Nanobody swaps against a DUF4160 domain-containing protein

The target was the DUF4160 domain-containing protein from Sulfobacillus thermosulfidooxidans.

Target sequence: MPKIAEWGRIRIYMYYPPKEHPPCHIHIKGIGCEVSVDFLGNILKGISICFSTSEWKNVMNWINNHQKELQENCTRAQNHRNLNSIPYP

Starting nanobody, numbered sequentially along the chain: QVQLVESGGGLVQAGDSLRLSCAASGRISDNYVMAWFRQAPGKEREFVAAIRWSSPTTYYADSVRGRFTISKDNAKNTVNLRMNSLKSEDTAIYYCAAMRFKPYGRSYNAGSYDYWGQGTQVTVSS

Backbone model:
């Protein structure tokens, strides 16, 4: 399961097909928490209240700041290529 | 300040296709989300589709997924909605909308959107 970013207690993953279908999305994991979101910030599965307010704001801003890298990784995942790590912040 | 103008609405038959266009005037920065909403008589405004201005990222309402395609042309400052396999329940006024990205905003929530067009009527006869 490819991890593409981490900071603090946050771990972010992008899965390969066939377990993942469009639209492109990521899985945000913490201690006992998992939420999947698309690159617009919409929650696809899970509940964001599982994370602290500051953790959630940081994840959302990170998604906004790394649109090119996230889209490149989604394309790479769909072509079964290794994913790039994305820096924090 | 962004101004949005929709065009391309009309009367069509069930099963037909139609393409809506939304022309934006003013600067659309990379952190914007553009969307289509629709409103049938007596109903609340309903989310249709959204696209990020800076990437090909899209999101669709379940009722239109697989039939409608949202797209953009950054050079022409336009957002389009191609509607295939139209049904009578697609009859509505279609609105173009825009919002700047917000950490707690949702692309499917009309209240998140800062700018709205005047709407264009789509009528699907059976």
């Amino acid at each position: 399961m490819p991890k593409i970013a981490e900071w603090g207690r946050i771990r972010i993953y992008m899965y390969y097909p066939p377990k993942e279908h469009p639209p492109c999305h990521i899985h945000i994991k913490g201690i006992g928490c998992e939420v999947s979101v698309d690159f617009l910030g919409n929650i696809l599965k899970g509940i964001s209240i599982c994370f602290s307010t500051s953790e959630w704001k940081n994840v959302m801003n990170w998604i906004n700041n790394h649109q090119k890298e996230l889209q490149e990784n989604c394309t790479r995942a769909q072509n079964h290529r290794n994913l790039n790590s994305i820096p924090y912040p | 300040q962004v101004q949005l103008v929709e065009s391309g609405g009309g009367l069509v038959q069930a099963g037909d296709s139609l393409r809506l266009s939304c022309a934006a005037s003013g600067r659309i920065s990379d952190n914007y989300v553009m969307a289509w909403f629709r409103q049938a008589p007596g109903k609340e405004r309903e989310f249709v589709a959204a696209i990020r201005w800076s990437s090909p990222t899209t999101y669709y309402a379940d009722s239109v997924r697989g039939r409608f395609t949202i797209s953009k042309d950054n050079a022409k400052n336009t957002v389009n909605l191609r509607m295939n396999s139209l049904k009578s329940e697609d009859t509505a006024i279609y609105y173009c909308a825009a919002m700047r990205f917000k950490p707690y905003g949702r692309s499917y929530n009309a209240g998140s959107y800062d700018y709205w067009g005047q709407g264009t009527q789509v009528t699907v006869s059976s």

All structures and effects on binding below were computed, so they are plausible estimates rather than measurements.

1. T57L+N109Y. In the starting design, which served as the first reference, T57 in CDR2 lay against target F39 and L40, while N109 in CDR3 had no consistent partner on the target. The variant outperformed the start in silico and became the reference. L57 touched target C24, F39 and Q71, and Y109 stayed out of steady contact. Binder Y59 now met target D38 and L40, and binder F101 also reached L40. Hydrogen bonds from binder S55 to target Q67 and from binder Y104 to the target T53 backbone disappeared. Better nonpolar packing by leucine was a plausible cause, but neither swap was tested alone.

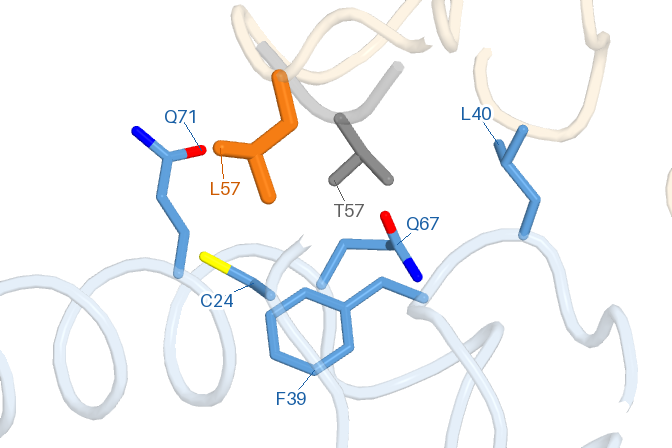
T57L beside target C24, F39, L40 and Q71, with the old side chain gray, the new one orange and target residues blue. Here and below, any dashes link polar atoms that lie close in one sampled model; the text counts only contacts that most of the models share.

2. F101L. The ring of F101 in CDR3 rested on target L40, M60 and N64. The leucine variant was expected to be a much weaker binder and was dropped. It could not be placed reliably on the target. Leucine is hydrophobic but smaller, and probably could not span the gap between the target's L40 loop and M60 helix.

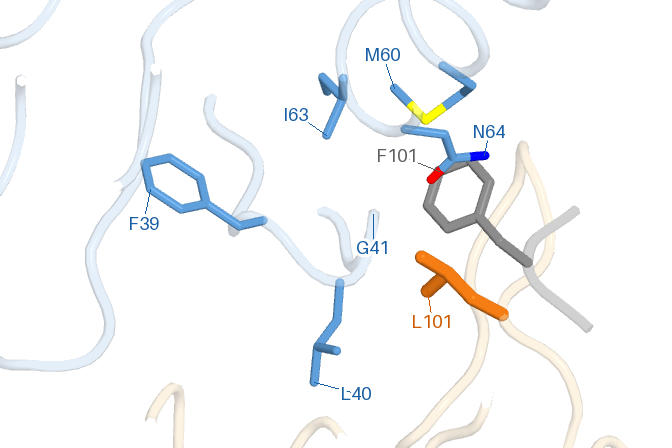
F101L among target L40, M60, I63 and N64.

3. Y108F. Y108 in CDR3 hydrogen-bonded to target D38 and leaned on target N42. In silico, this swap underperformed badly, and the reference stood. No dependable binding geometry emerged. Since only the hydroxyl had been removed, its bond to the D38 carboxylate was probably important.

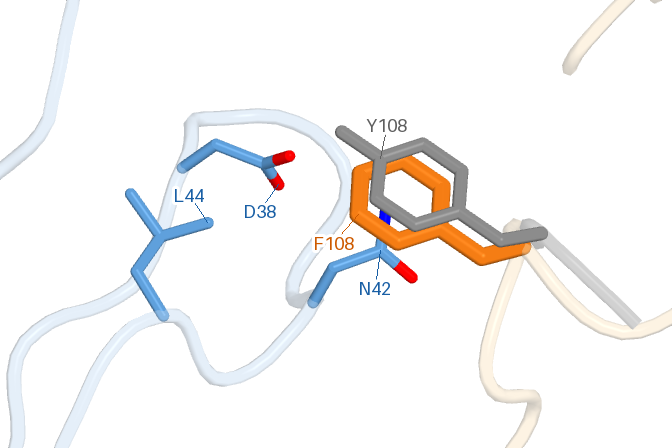
Y108F near target D38, N42 and L44.

4. F101L+Y104P. Within CDR3, F101 touched target L40, M60 and N64, and Y104 touched target W56 and K57. The pair underperformed the reference by a wide margin in silico and was discarded. Its position on the target was uncertain. F101L had already done similar harm alone, so the effect of the proline could not be separated out.

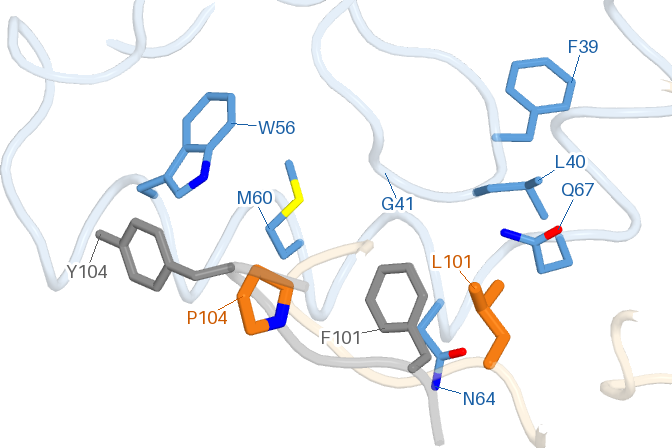
F101L+Y104P with target L40, W56, M60 and N64.

5. R106K. R106 in CDR3 only grazed target N42. The variant performed about as well as the reference in silico and was not adopted. Lysine made the same marginal contact. Exchanging one long, positive side chain for another at the edge of the interface apparently mattered little.

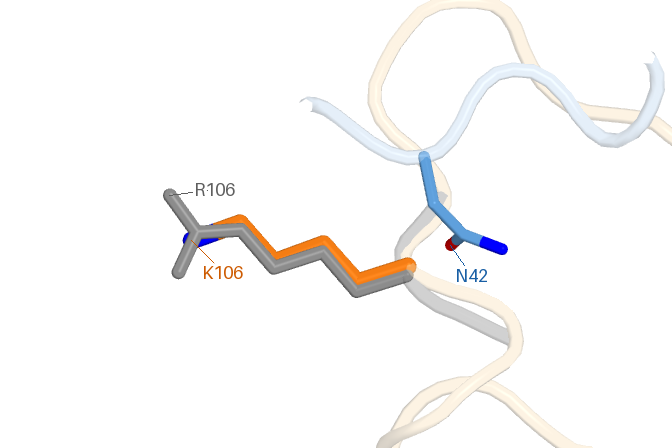
R106K next to target N42.

6. V33I. V33 in CDR1 sat against target L40. With isoleucine, the nanobody was expected to be a much stronger binder, and it became the reference. I33 still touched L40, while binder R52 gave up its own L40 contact and gained a hydrogen bond to the backbone of target N64. The extra carbon may have filled the space beside L40 more snugly and steered R52 toward a polar partner.

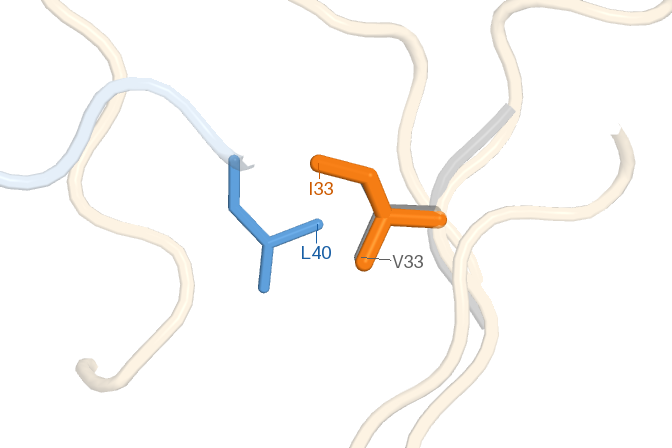
V33I beside target L40.

7. S107Y. S107 in CDR3 made both backbone and side-chain hydrogen bonds with target N42. Tyrosine heavily underperformed serine in silico, so serine stayed. The modelled complex was too uncertain to yield contacts. A large ring probably did not fit where the binder loop ran so close to the target.

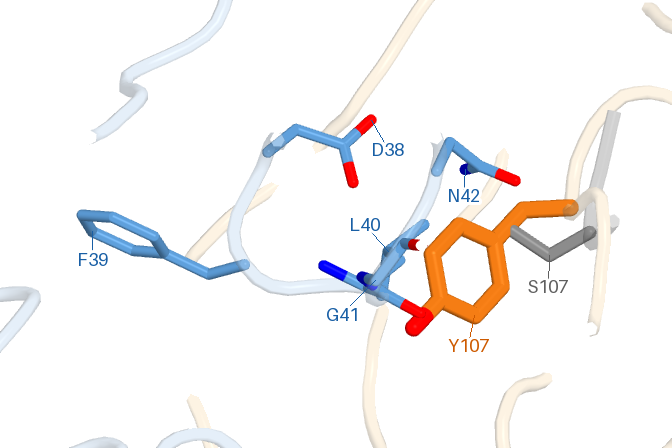
S107Y laid onto the earlier design's pose, near target D38, L40, G41 and N42.

8. P103G. P103 in CDR3 lay against target K57 and M60 and had a backbone hydrogen bond to target W56. A far weaker binder was predicted, and the swap was set aside. The variant had no reliable placement. Glycine removed the carbons that covered the target helix and probably loosened CDR3 as well.

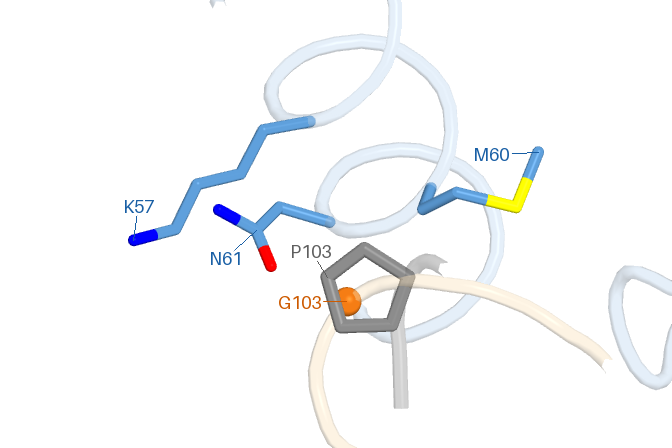
P103G with target K57, M60 and N61.

9. S107G. The reference still had S107 hydrogen-bonded to target N42. This variant greatly underperformed in silico and was not kept. Its binding geometry was unresolved. Glycine adds no bulk, so crowding could not explain both this result and trial 7. The serine hydroxyl itself appeared to matter, though added flexibility may have contributed.

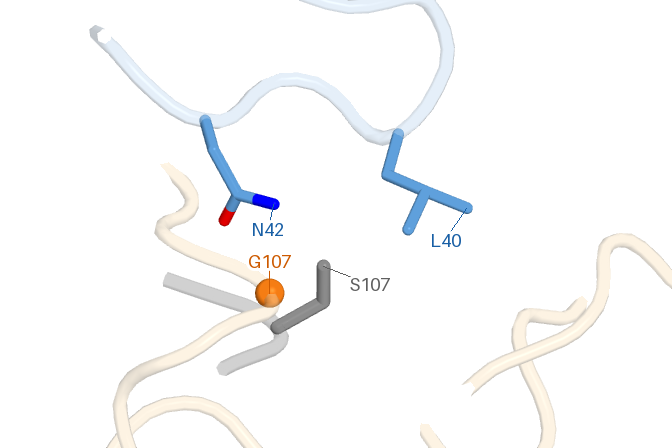
S107G near target L40 and N42.

10. S107I. The same serine, partner of target N42, was exchanged for a branched, nonpolar residue. The result was expected to be a much weaker binder, leaving the reference unchanged. Again no trustworthy complex was obtained. Tyrosine, glycine and isoleucine together suggested that this site needed a side chain both small and able to hydrogen-bond close to the backbone.

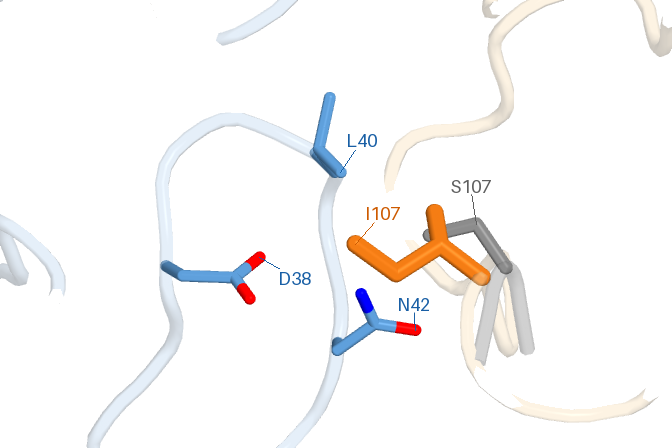
S107I laid onto the earlier design's pose, beside target D38, L40 and N42.

11. P103I. P103 covered target K57 and M60, with its backbone bonded to target W56. Isoleucine outperformed proline in silico and was carried into the reference. I103 preserved all of these contacts, while binder F101 gained target G41 and binder Y104 lost target K57. Set against P103G, this suggested that nonpolar bulk against M60 and the aliphatic stem of K57 mattered more than proline's rigidity.

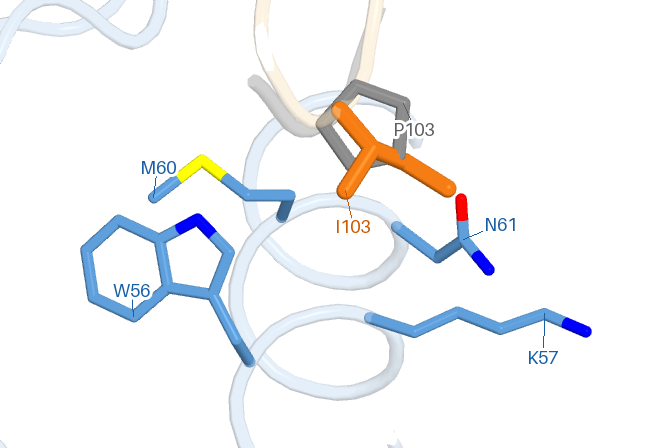
P103I among target W56, K57, M60 and N61.

12. P56N. P56 in CDR2 rested on target Q71. The swap underperformed sharply in silico, and proline was retained. N56 only brushed Q71, and binder R52 lost its hydrogen bond to the target N64 backbone. Binder Y59 gained hydrogen bonds to the backbones of target C24 and F39, which evidently did not compensate. Proline probably supplied both a packing surface and a loop shape that positioned R52.

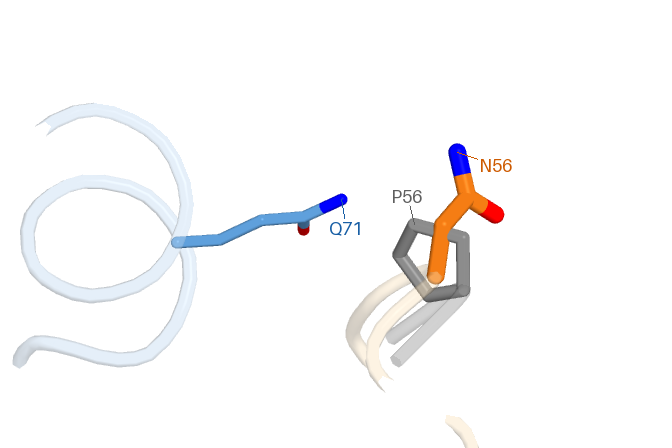
P56N next to target Q71.

13. Y108L. Y108 still bonded to target D38 and lay against target N42. Much weaker binding was expected with leucine, and the reference held. No convincing arrangement on the target was found. Leucine offers neither a flat ring nor a hydroxyl, so the result fitted the inference from trial 3.

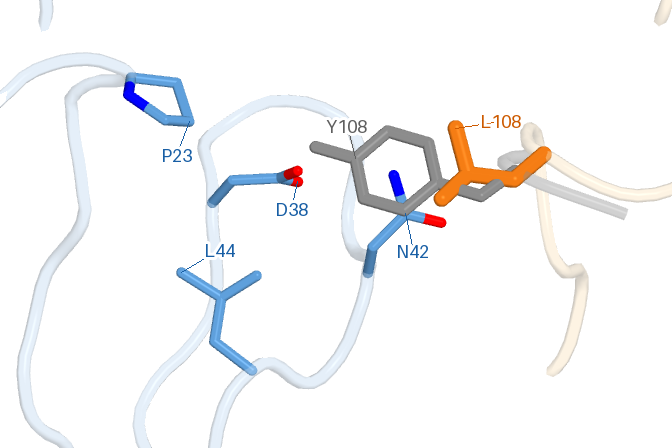
Y108L with target P23, D38, N42 and L44.

14. Y104S. In the current reference, Y104 in CDR3 touched target W56. The serine variant came out roughly level in silico and was not carried forward. S104 had no lasting target contact, but binder R106 gained a backbone hydrogen bond to target N42. Either the ring contributed little or the new bond offset its loss.

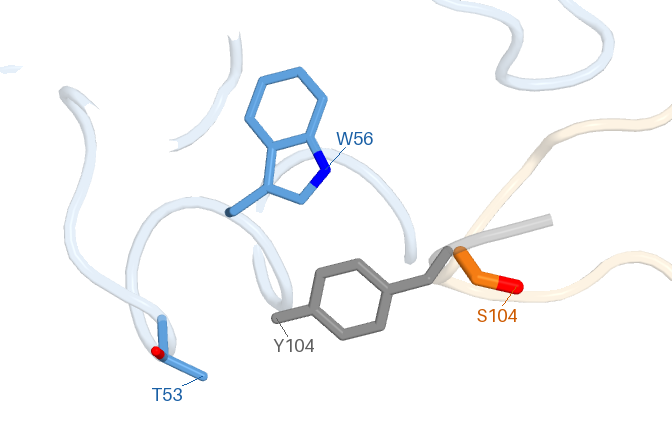
Y104S near target T53 and W56.

15. Y108F. This swap was repeated on a reference that now included I33 and I103, with Y108 still contacting target D38 and N42. It again underperformed severely in silico and was rejected. This time the contacts could be read: F108 stayed against N42 but had no bond to D38, while binder Y59 gained one to the target F39 backbone. Because the ring's packing survived, the missing hydroxyl was the likeliest cause.

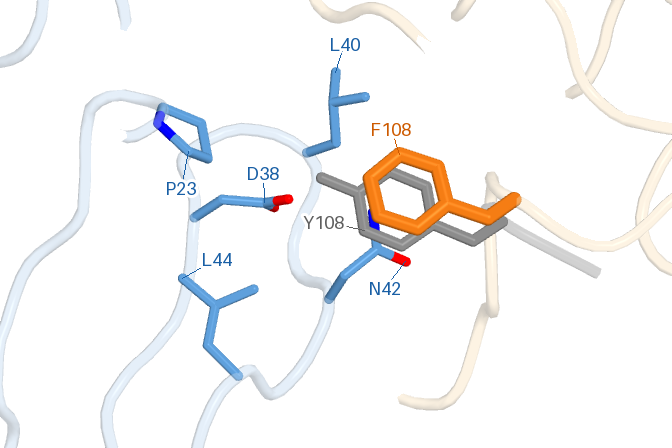
Y108F among target P23, D38, L40 and N42.

16. Y59K+I103S. Y59 in CDR2 lay across target P23, D38 and L40. I103 in CDR3 touched target K57 and M60 and bonded through its backbone to target W56. The variant was expected to be a far weaker binder and was not retained. Its placement was too doubtful to show whether lysine paired with D38. Both swaps put polar residues in place of packing surfaces, and either or both could have caused the loss.

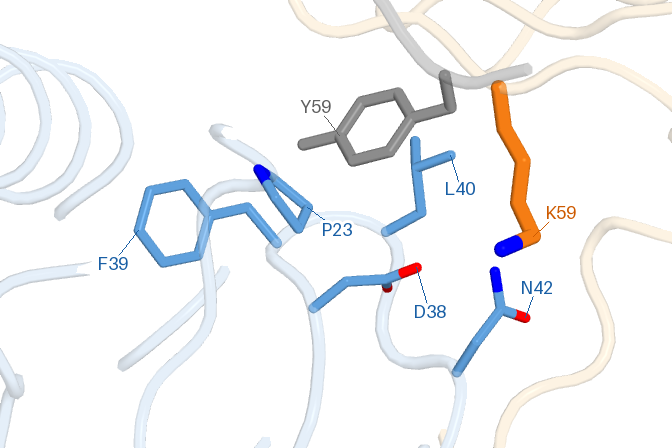
Y59K beside target P23, D38 and L40.

The best design overall was the reference from trial 11, carrying V33I+T57L+P103I+N109Y. It far outperformed the starting nanobody in silico, and its interface was predicted with confidence.

Final sequence: QVQLVESGGGLVQAGDSLRLSCAASGRISDNYIMAWFRQAPGKEREFVAAIRWSSPLTYYADSVRGRFTISKDNAKNTVNLRMNSLKSEDTAIYYCAAMRFKIYGRSYYAGSYDYWGQGTQVTVSS

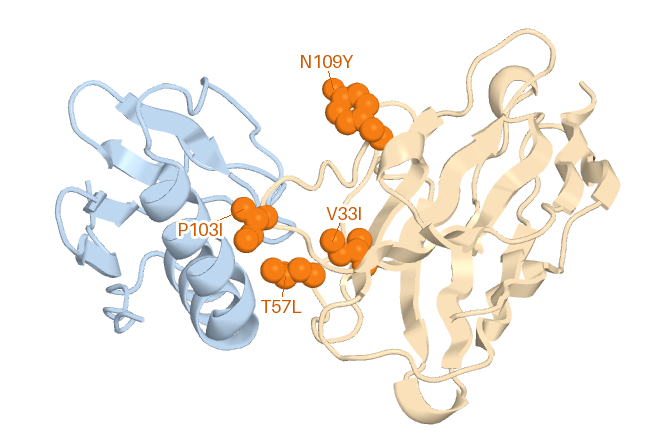
The whole final complex, with the target pale blue, the binder pale orange and side chains that differ from the start as orange spheres.

Against this target, the predictions favored a binder that surrounded target L40 with nonpolar and aromatic side chains, here I33, Y59 and F101. Isoleucine was much preferred to valine at binder position 33, as was phenylalanine to leucine at 101, where the ring also reached target G41, M60, I63 and N64. Position 103 did best with aliphatic bulk against target K57 and M60. Leucine at 57 fitted against target C24, F39 and Q71, although its benefit was seen only together with N109Y.

Around that core, the predictions favored specific polar partners: binder S107 for target N42, the hydroxyl of binder Y108 for target D38, and proline at binder position 56 to pack against target Q71. Binder R52 hydrogen-bonded to target N64 but was never varied. Binder positions 104 and 106 tolerated serine and lysine, respectively. The changes to avoid, by these predictions, were trimming the side chains at 101 or 103, removing the hydroxyl at 108, and replacing S107 or P56. New hydrogen bonds from binder Y59 did not make up for the losses at 56 or 108.